A binder for this site on a Clostridium phosphate acyltransferase has to cover oily side chains that lie among charged ones. Aromatic and aliphatic residues, mostly on helices, offer surface to bury, but lysines and an arginine border them, and each needs water or a polar partner. The problem is where to put hydrocarbon and where to put charge.

The target sequence, possibly one domain of the enzyme, is: MDLMKSLWEKAKSDKKKIVLAEGEEERNIEGCSKILKNELAHMILIGNKEKINETAKKLNVSIDRAEIIDPQTSEKVSTNTKEFYELRKHKGVTMEKAEQIVKDPIYFATMMVKMKDADGLVSG

The starting binder, a nanobody numbered sequentially along its chain, is: EVQLVESGGGLVQTGDSLRLSCAASGSDLDLYTFAWFRQAPGKQRELVARVTEFGITVYADFAKVRFTISRDTAKQTVYLQMSSLRPEDTAVYYCAVQLLKDEYWGQGTQVTVSS

Predicted starting complex, target first:
């Protein structure tokens, strides 16, 4: 427990931006609420905003300070698509295929970290 | 034509470790997510773990501590290292590769864990 307390205090002093790739998952929403309550990180949830908010209400937890990004409609889709295309065009990926791929929540979150829009990713 | 061949299954005892392998051939699958699923008798097939082309892993809750997925991109091979095996891990383990709507499956390898 003393080691865990030390890790918690270090996290509070140097908050990171953590993106949760499966932001609609109940466990991730619960974890997000605990992290926000304890001021351990800036939190980004990937998923449908209405579904995430409904689930948080059902669980009776607060995620009001979390950023919610819908990978289907986000303004970041364009820049994530372009970067993914540049990284993979040598394998025959078209811009259209790249867009479909980055709209997948795990790929979207991965691109956010690669573009430095987030410091770390949690999946699962 | 894409083919997936699983190997490494067998009969082991509770507490043992086992390493499954799945080799993919027939197409360039670098962009695909590689995954392991399992199906126990009388149950629905369930995800065990997956790994993306970027090395991002996703695990089912039962697998998070005891199992490790990895891939060798050059060999188009995915592995599942299973530790501390329990009788409830007894199942046919299937390899899959997935990208958007495309998916290919292996025929499965049996893992049986006795007490």
């Amino acid at each position: 427990m003393d080691l865990m307390k030390s890790l918690w205090e270090k996290a509070k002093s140097d908050k990171k931006k953590i993106v949760l790739a499966e932001g609609e998952e109940e466990r991730n929403i619960e974890g997000c609420s605990k992290i926000l309550k304890n001021e351990l990180a800036h939190m980004i949830l990937i998923g449908n905003k209405e579904k995430i908010n409904e689930t948080a209400k059902k669980l009776n937890v607060s995620i009001d300070r979390a950023e919610i990004i819908d990978p289907q409609t986000s303004e970041k889709v364009s820049t994530n698509t372009k970067e993914f295309y540049e990284l993979r065009k040598h394998k025959g990926v078209t811009m259209e295929k790249a867009e479909q791929i980055v709209k997948d929540p795990i790929y979207f979150a991965t691109m956010m970290v690669k573009m430095k829009d987030a410091d770390g990713l949690v999946s699962g | 034509e894409v083919q997936l061949v699983e190997s490494g299954g067998g009969l082991v005892q509770t507490g043992d470790s086992l390493r499954l392998s799945c080799a993919a051939s027939g197409s360039d699958l670098d962009l695909y997510t590689f995954a392991w699923f399992r199906q126990a008798p009388g149950k629905q097939r369930e995800l065990v773990a997956r790994v993306t082309e970027f090395g991002i892993t996703v695990y089912a809750d039962f697998a998070k501590v005891r199992f490790t997925i990895s891939r060798d991109t050059a060999k188009q091979t995915v592995y599942l290292q299973m530790s501390s095996l329990r009788p409830e891990d007894t199942a046919v383990y299937y390899c899959a590769v997935q990208l958007l709507k495309d998916e290919y499956w292996g025929q499965g390898t049996q893992v049986t864990v006795s007490s």

All structures and binding effects here are predictions from a model, not experimental results. Each step changes the binder and compares it with the baseline, the best design so far. At the start, the binder's CDR1 loop lies by target Arg88 and Lys91, CDR2 around target Tyr107, and CDR3 against target Ile101.

## Step 1: positions 53 and 100

Glu53Trp/Leu100Val ranks worse than the baseline. Glu53, in CDR2, forms a salt bridge with target Arg88, while Leu100, in CDR3, rests on target Lys97, Gln100 and Ile101. Tryptophan removes the charge and valine shortens the reach, but the variant cannot be placed reliably, so its contacts are unknown.

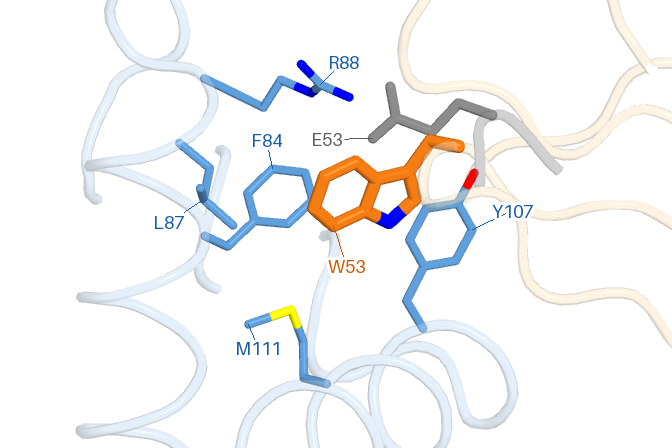
Glu53Trp near target Phe84, Arg88 and Tyr107, with the old side chain gray, the new one orange and target residues blue. The close-ups each come from a single predicted structure, whose polar contacts are dashed; some don't hold up in repeat predictions, and the text doesn't count them.

## Step 2: positions 56 and 100

Predicted affinity is lower with Ile56Met/Leu100Trp. Ile56, in CDR2, lies against target Ile106. Methionine is more flexible than isoleucine, and tryptophan needs much more room than Leu100. Either could disturb the fit, though the modelled pose is too uncertain to tell.

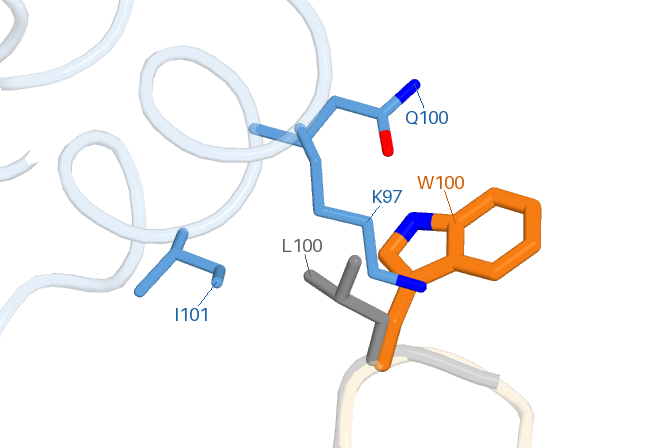
Leu100Trp near target Lys97, Gln100 and Ile101, with the variant laid onto the earlier design's pose.

## Step 3: positions 33 and 54

Thr33Ile/Phe54His scores below the baseline. Thr33, in CDR1, hydrogen-bonds to target Tyr107, and isoleucine lacks its hydroxyl. Phe54, in CDR2, nestles among target Phe84, Arg88, Tyr107, Thr110 and Lys114, which may suit a smaller, more polar ring less well. No dependable pose is available to check this.

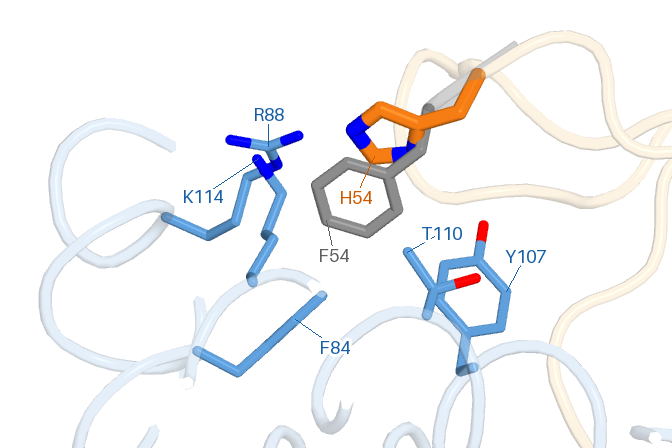
Phe54His among target Phe84, Arg88, Tyr107, Thr110 and Lys114.

## Step 4: positions 30 and 31

With Asp30Met/Leu31Tyr, both in CDR1, the design ranks worse. Methionine cannot reproduce the salt bridge from Asp30 to target Lys91, and tyrosine adds a large ring where Leu31 leans on target Arg88. The variant's placement is unresolved, so these remain possible causes only.

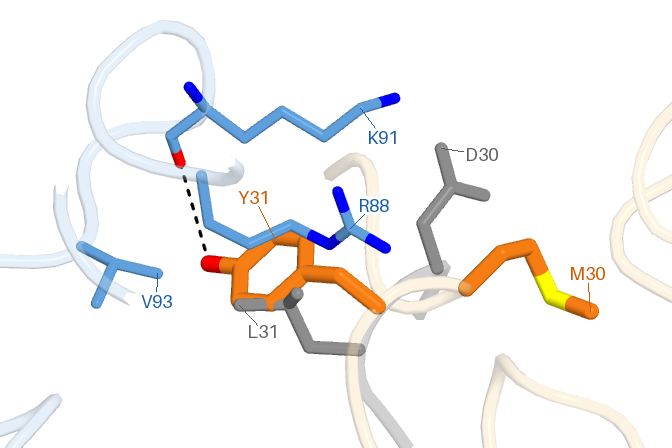
Asp30Met and Leu31Tyr near target Arg88, Lys91 and Val93.

## Step 5: positions 30 and 33

Asp30Trp/Thr33Trp has lower predicted affinity. Bulky indole rings replace the small polar groups that bond to target Lys91 and Tyr107. Lost bonds or crowding could be responsible, but the model offers no trustworthy arrangement.

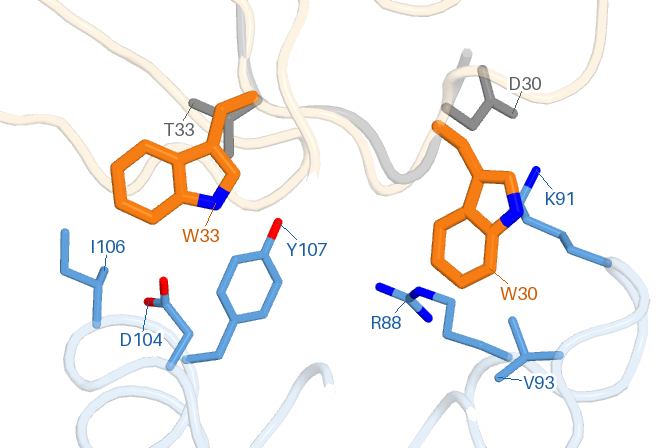
Asp30Trp and Thr33Trp near target Lys91 and Tyr107, with the variant laid onto the earlier design's pose.

## Step 6: positions 52 and 57

Thr52Asp/Thr57Tyr, both in CDR2, scores far below the baseline. Thr52 touches target Tyr107, and burying a carboxylate there could be costly. Thr57 bonds to target Ser123 through its backbone, which tyrosine could in principle also do. The new contacts cannot be established.

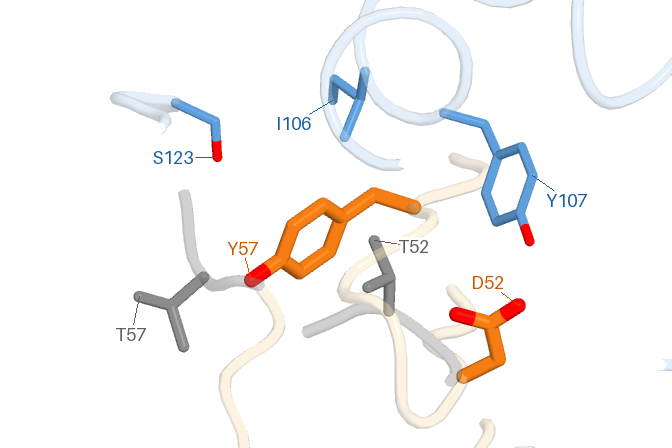
Thr52Asp and Thr57Tyr near target Ile106, Tyr107 and Ser123.

## Step 7: positions 28 and 99

Asp28Gly/Leu99Phe ranks worse. Asp28, in CDR1, only grazes target Lys91; glycine removes its charge and loosens the backbone. Leu99, in CDR3, meets target Ile101, a reasonable neighbour for phenylalanine too. The pose is uncertain, and the old contacts do not explain the loss.

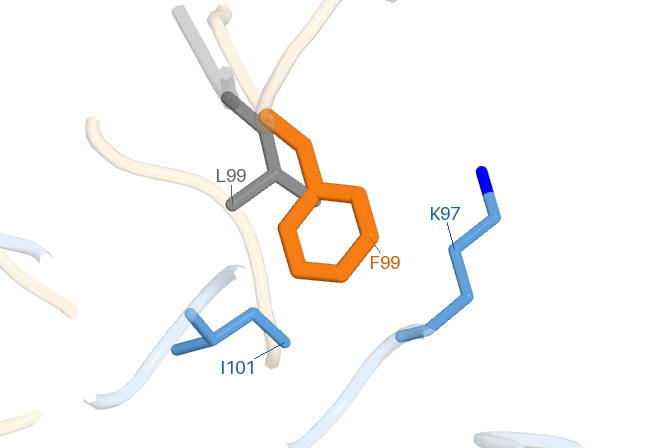
Leu99Phe near target Lys97 and Ile101.

## Step 8: positions 28 and 31

Predicted affinity is lower for Asp28Ser/Leu31Asn. Serine removes a negative charge near target Lys91. Asparagine gives up leucine's hydrocarbon surface beside target Arg88 without supplying a complementary charge. Both may matter, though this variant also lacks a reliable placement.

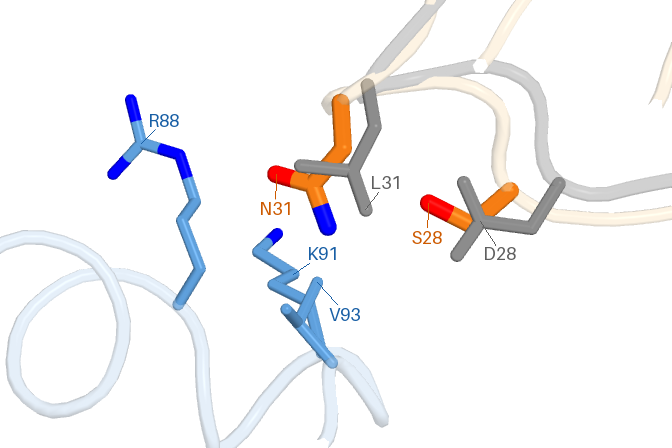
Asp28Ser and Leu31Asn near target Arg88, Lys91 and Val93.

## Step 9: positions 53 and 99

Glu53Lys/Leu99Phe ranks far worse. Lysine puts a positive charge where Glu53 pairs with target Arg88, so repulsion is plausible. Step 7 shares the phenylalanine and loses less, which points tentatively to the lysine, although neither variant has a credible pose.

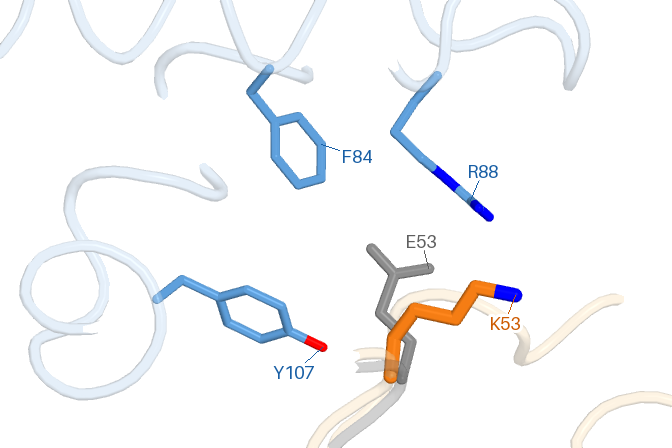
Glu53Lys near target Phe84, Arg88 and Tyr107.

## Step 10: positions 52 and 53

Thr52Phe/Glu53Leu scores far above the starting design and becomes the baseline. The binder shifts on the target. Where Thr52 touched target Tyr107, Phe52 reaches target Ile106, Leu121 and Ser123. Leu53 gives up the salt bridge to target Arg88 and lies against target Phe84 and Tyr107.

The binder's Phe54 moves off target Phe84, Arg88 and Tyr107 and now sits among target Leu87, Thr110, Met111 and Lys114. Burying more hydrophobic surface probably outweighs the lost ion pair, but the gain belongs to the two changes together.

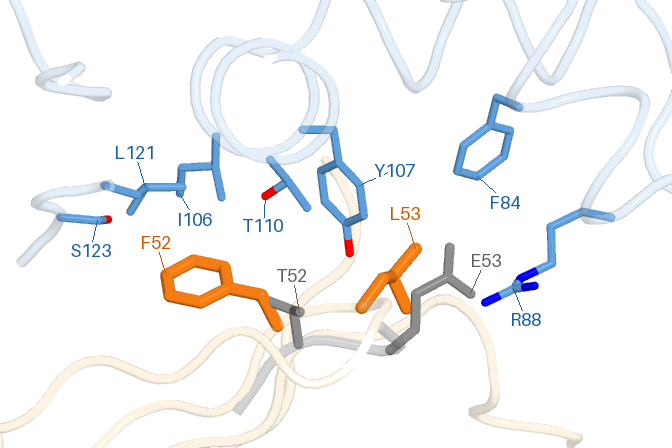
Thr52Phe and Glu53Leu near target Phe84, Ile106, Tyr107 and Leu121, with the old binder laid onto the new pose.

## Step 11: positions 31 and 54

Predicted affinity is much lower with Leu31Ile/Phe54Leu. Ile31 keeps leucine's contacts with target Phe84 and Arg88 but misses target Val93. Leu54 loses target Leu87, Thr110 and Met111, retaining only Lys114, which suggests that leucine cannot fill the ring's space. The binder's Asp30 also switches its salt bridge from target Lys91 to Arg88.

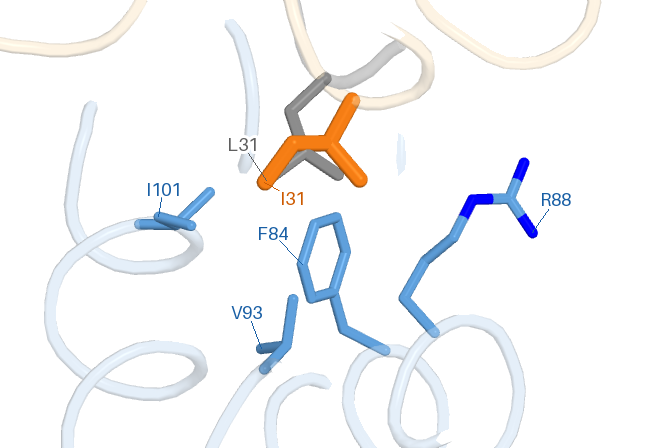
Leu31Ile near target Phe84, Arg88 and Val93.

## Step 12: positions 31 and 98

Leu31Glu/Gln98Lys ranks better and is carried forward. Glu31 loses leucine's contact with target Phe84 but still touches target Arg88 and Val93, and adds a salt bridge to the arginine. Lys98, in CDR3, keeps glutamine's backbone hydrogen bond to target Tyr107.

Elsewhere, the binder's Phe54 regains target Phe84 and Arg88, while its Asp28 loses a salt bridge to target Lys91. Giving the arginine an acidic partner again is a likely benefit, though neither change is tested alone.

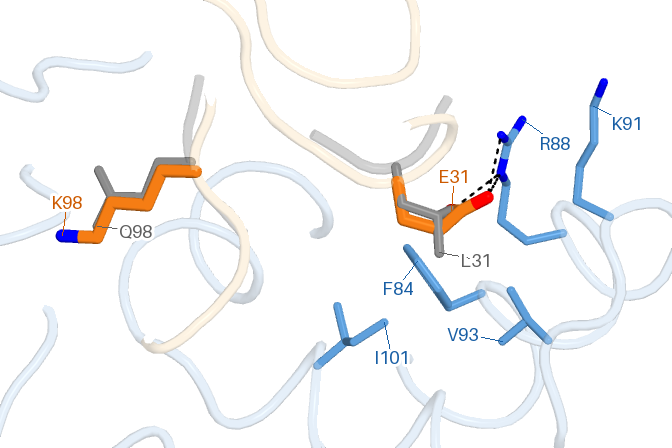
Leu31Glu and Gln98Lys near target Arg88, Val93 and Ile101.

## Step 13: positions 30 and 54

Asp30Gln/Phe54Leu scores far below the new baseline. Gln30 still touches target Lys91, with a neutral hydrogen bond replacing the salt bridge. Leu54 holds target Leu87 and Lys114 but loses Phe84, Arg88, Thr110 and Met111. Both large losses involving Phe54Leu show this thinner contact, suggesting that the ring matters.

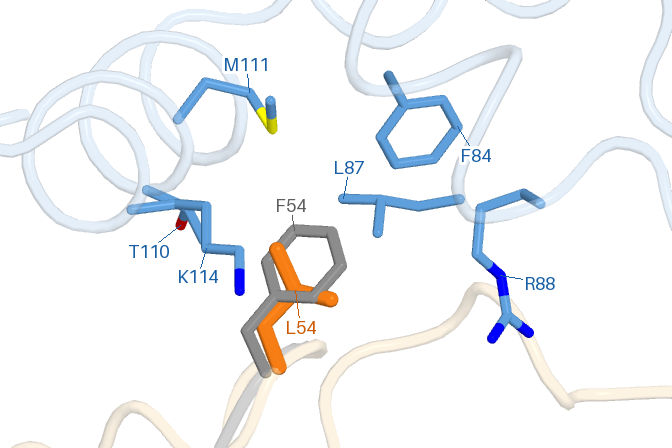
Phe54Leu among target Phe84, Leu87, Arg88, Thr110, Met111 and Lys114.

## Step 14: positions 58 and 99

Predicted affinity is higher with Val58Leu/Leu99Phe, which becomes the baseline. In CDR2, Leu58 trades valine's contact with target Leu121 for target Val122 and Ser123. Phe99 keeps target Ile101 and Tyr107 and adds target Lys97, whose hydrocarbon stem can lie against a ring. The binder's Lys98 and Leu100 gain target Ile106 and Tyr107 respectively, while its Thr33 loses its hold on that tyrosine.

Leu99Phe also appears in steps 7 and 9, which both lose. Its value may depend on the shifted pose or its companion change, or Leu58 may supply the gain.

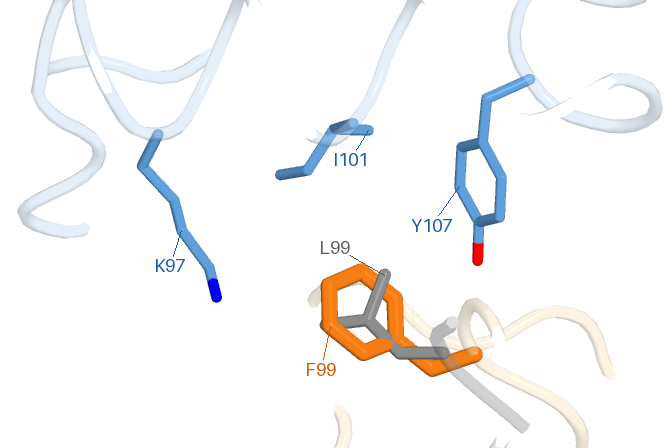
Leu99Phe near target Lys97, Ile101 and Tyr107.

## Step 15: positions 31 and 50

Glu31Val/Arg50Gln ranks far worse. Val31 keeps the backbone bond to target Tyr107 but loses target Val93 and Arg88, salt bridge included. In CDR2, Arg50 hydrogen-bonds to the backbone of target Gly124, whereas Gln50 merely brushes target Ser123. Both replacements appear too short for the old partners. Again the binder's Asp30 turns from target Lys91 to Arg88.

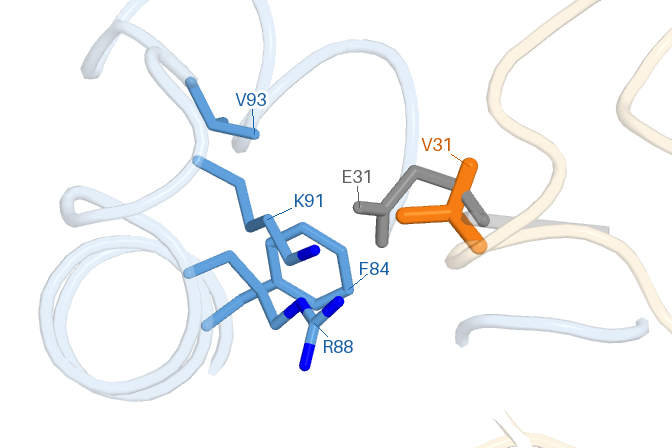
Glu31Val near target Phe84, Arg88, Lys91 and Val93.

## Step 16: positions 53 and 58

Leu53Asp/Leu58Phe has much lower predicted affinity. Asp53 gains a salt bridge to target Arg88 and a hydrogen bond to target Tyr107, but loses leucine's contact with target Phe84. Phe58 retains target Val122 and drops Ser123. The new polar bonds may not repay the cost of stripping water from a carboxylate beside aromatic rings, especially as the binder's Glu31 already pairs with the arginine.

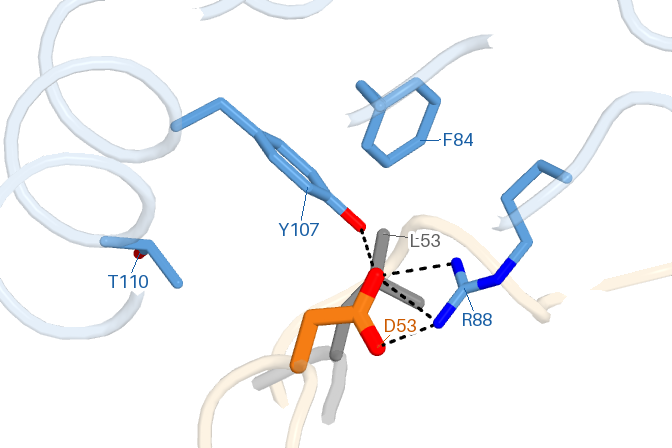
Leu53Asp near target Phe84, Arg88, Tyr107 and Thr110.

## Step 17: positions 32 and 53

With Tyr32Phe/Leu53Ser, the design scores far below the baseline. Position 32, in CDR1, hardly reaches target Tyr107 with either ring. Ser53 only skims target Tyr107 and Thr110, giving up leucine's close fit against target Phe84 and Tyr107. That lost hydrophobic contact is the likelier cause and agrees with step 16.

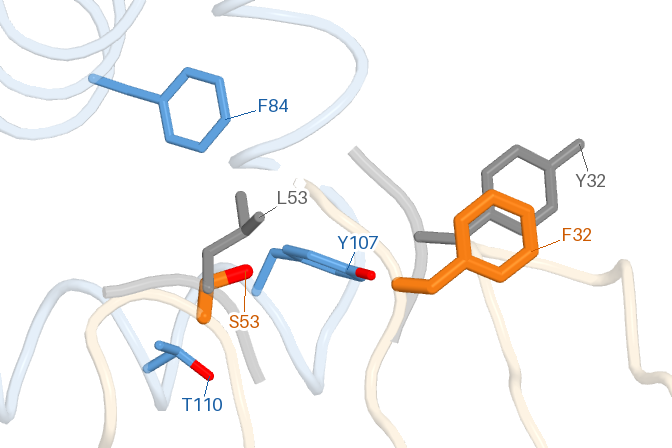
Tyr32Phe and Leu53Ser near target Phe84, Tyr107 and Thr110.

## Step 18: positions 52 and 99

Phe52Ser/Phe99Tyr ranks far worse. Ser52 hydrogen-bonds to target Thr110 but abandons the ring's contacts with target Ile106, Leu121 and Ser123. Tyr99 keeps target Lys97 and Ile101 but loses target Tyr107, and the binder's Lys98 and Leu100 also shed contacts. New polar bonds, including those from the binder's Thr33 to target Tyr107, apparently cannot replace the lost packing.

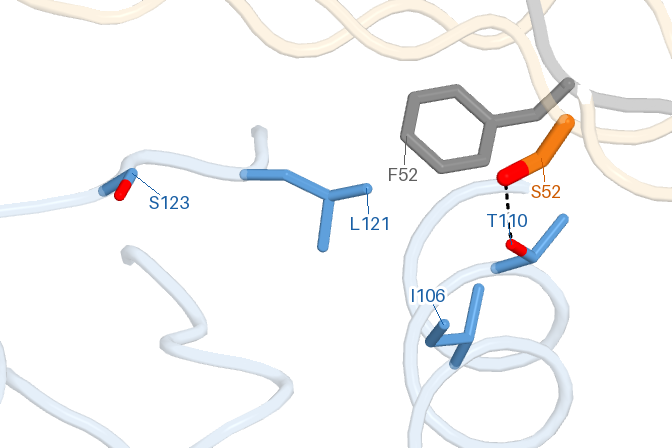
Phe52Ser near target Ile106, Thr110, Leu121 and Ser123.

## The resulting design

The best design is that of step 14, carrying Leu31Glu/Thr52Phe/Glu53Leu/Val58Leu/Gln98Lys/Leu99Phe. It ranks far better than the start, and its interface is predicted with confidence.

Its sequence is: EVQLVESGGGLVQTGDSLRLSCAASGSDLDEYTFAWFRQAPGKQRELVARVFLFGITLYADFAKVRFTISRDTAKQTVYLQMSSLRPEDTAVYYCAVKFLKDEYWGQGTQVTVSS

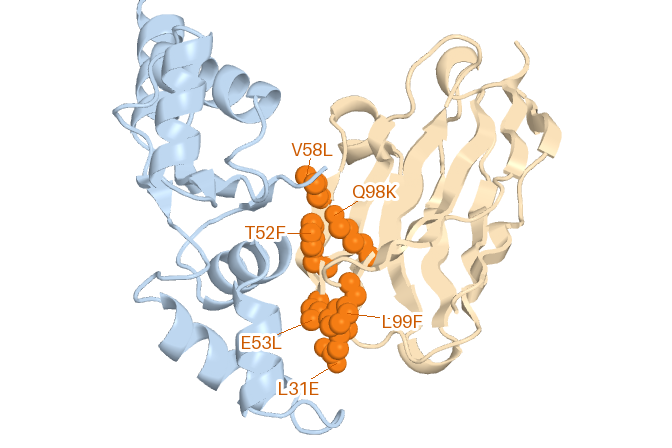
The whole final complex, with the target pale blue, the binder pale orange and side chains that differ from the start as orange spheres.

## What this target wants

The predictions favor a hydrophobic centre built on CDR2. Binder position 52 suits an aromatic ring reaching target Ile106 and Leu121, position 53 a medium aliphatic side chain against target Phe84 and Tyr107, and position 54 a phenylalanine spanning target Phe84, Leu87, Thr110 and Met111. The binder's Ile56 and Leu58 extend this surface, while its Phe99 and Leu100 close in on target Tyr107 from CDR3.

Charge is favored at the border: acids at binder positions 30 and 31 for target Lys91 and Arg88, and the long Arg50 for the backbone of target Gly124. Binder positions 31 and 98 also bond to target Tyr107 through their backbones.

Since every change comes paired with another, these preferences are inferences. They argue against neutralizing the two CDR1 acids, shrinking Phe54, or putting small polar or charged side chains at binder positions 52 and 53, even when those offer a new hydrogen bond or salt bridge.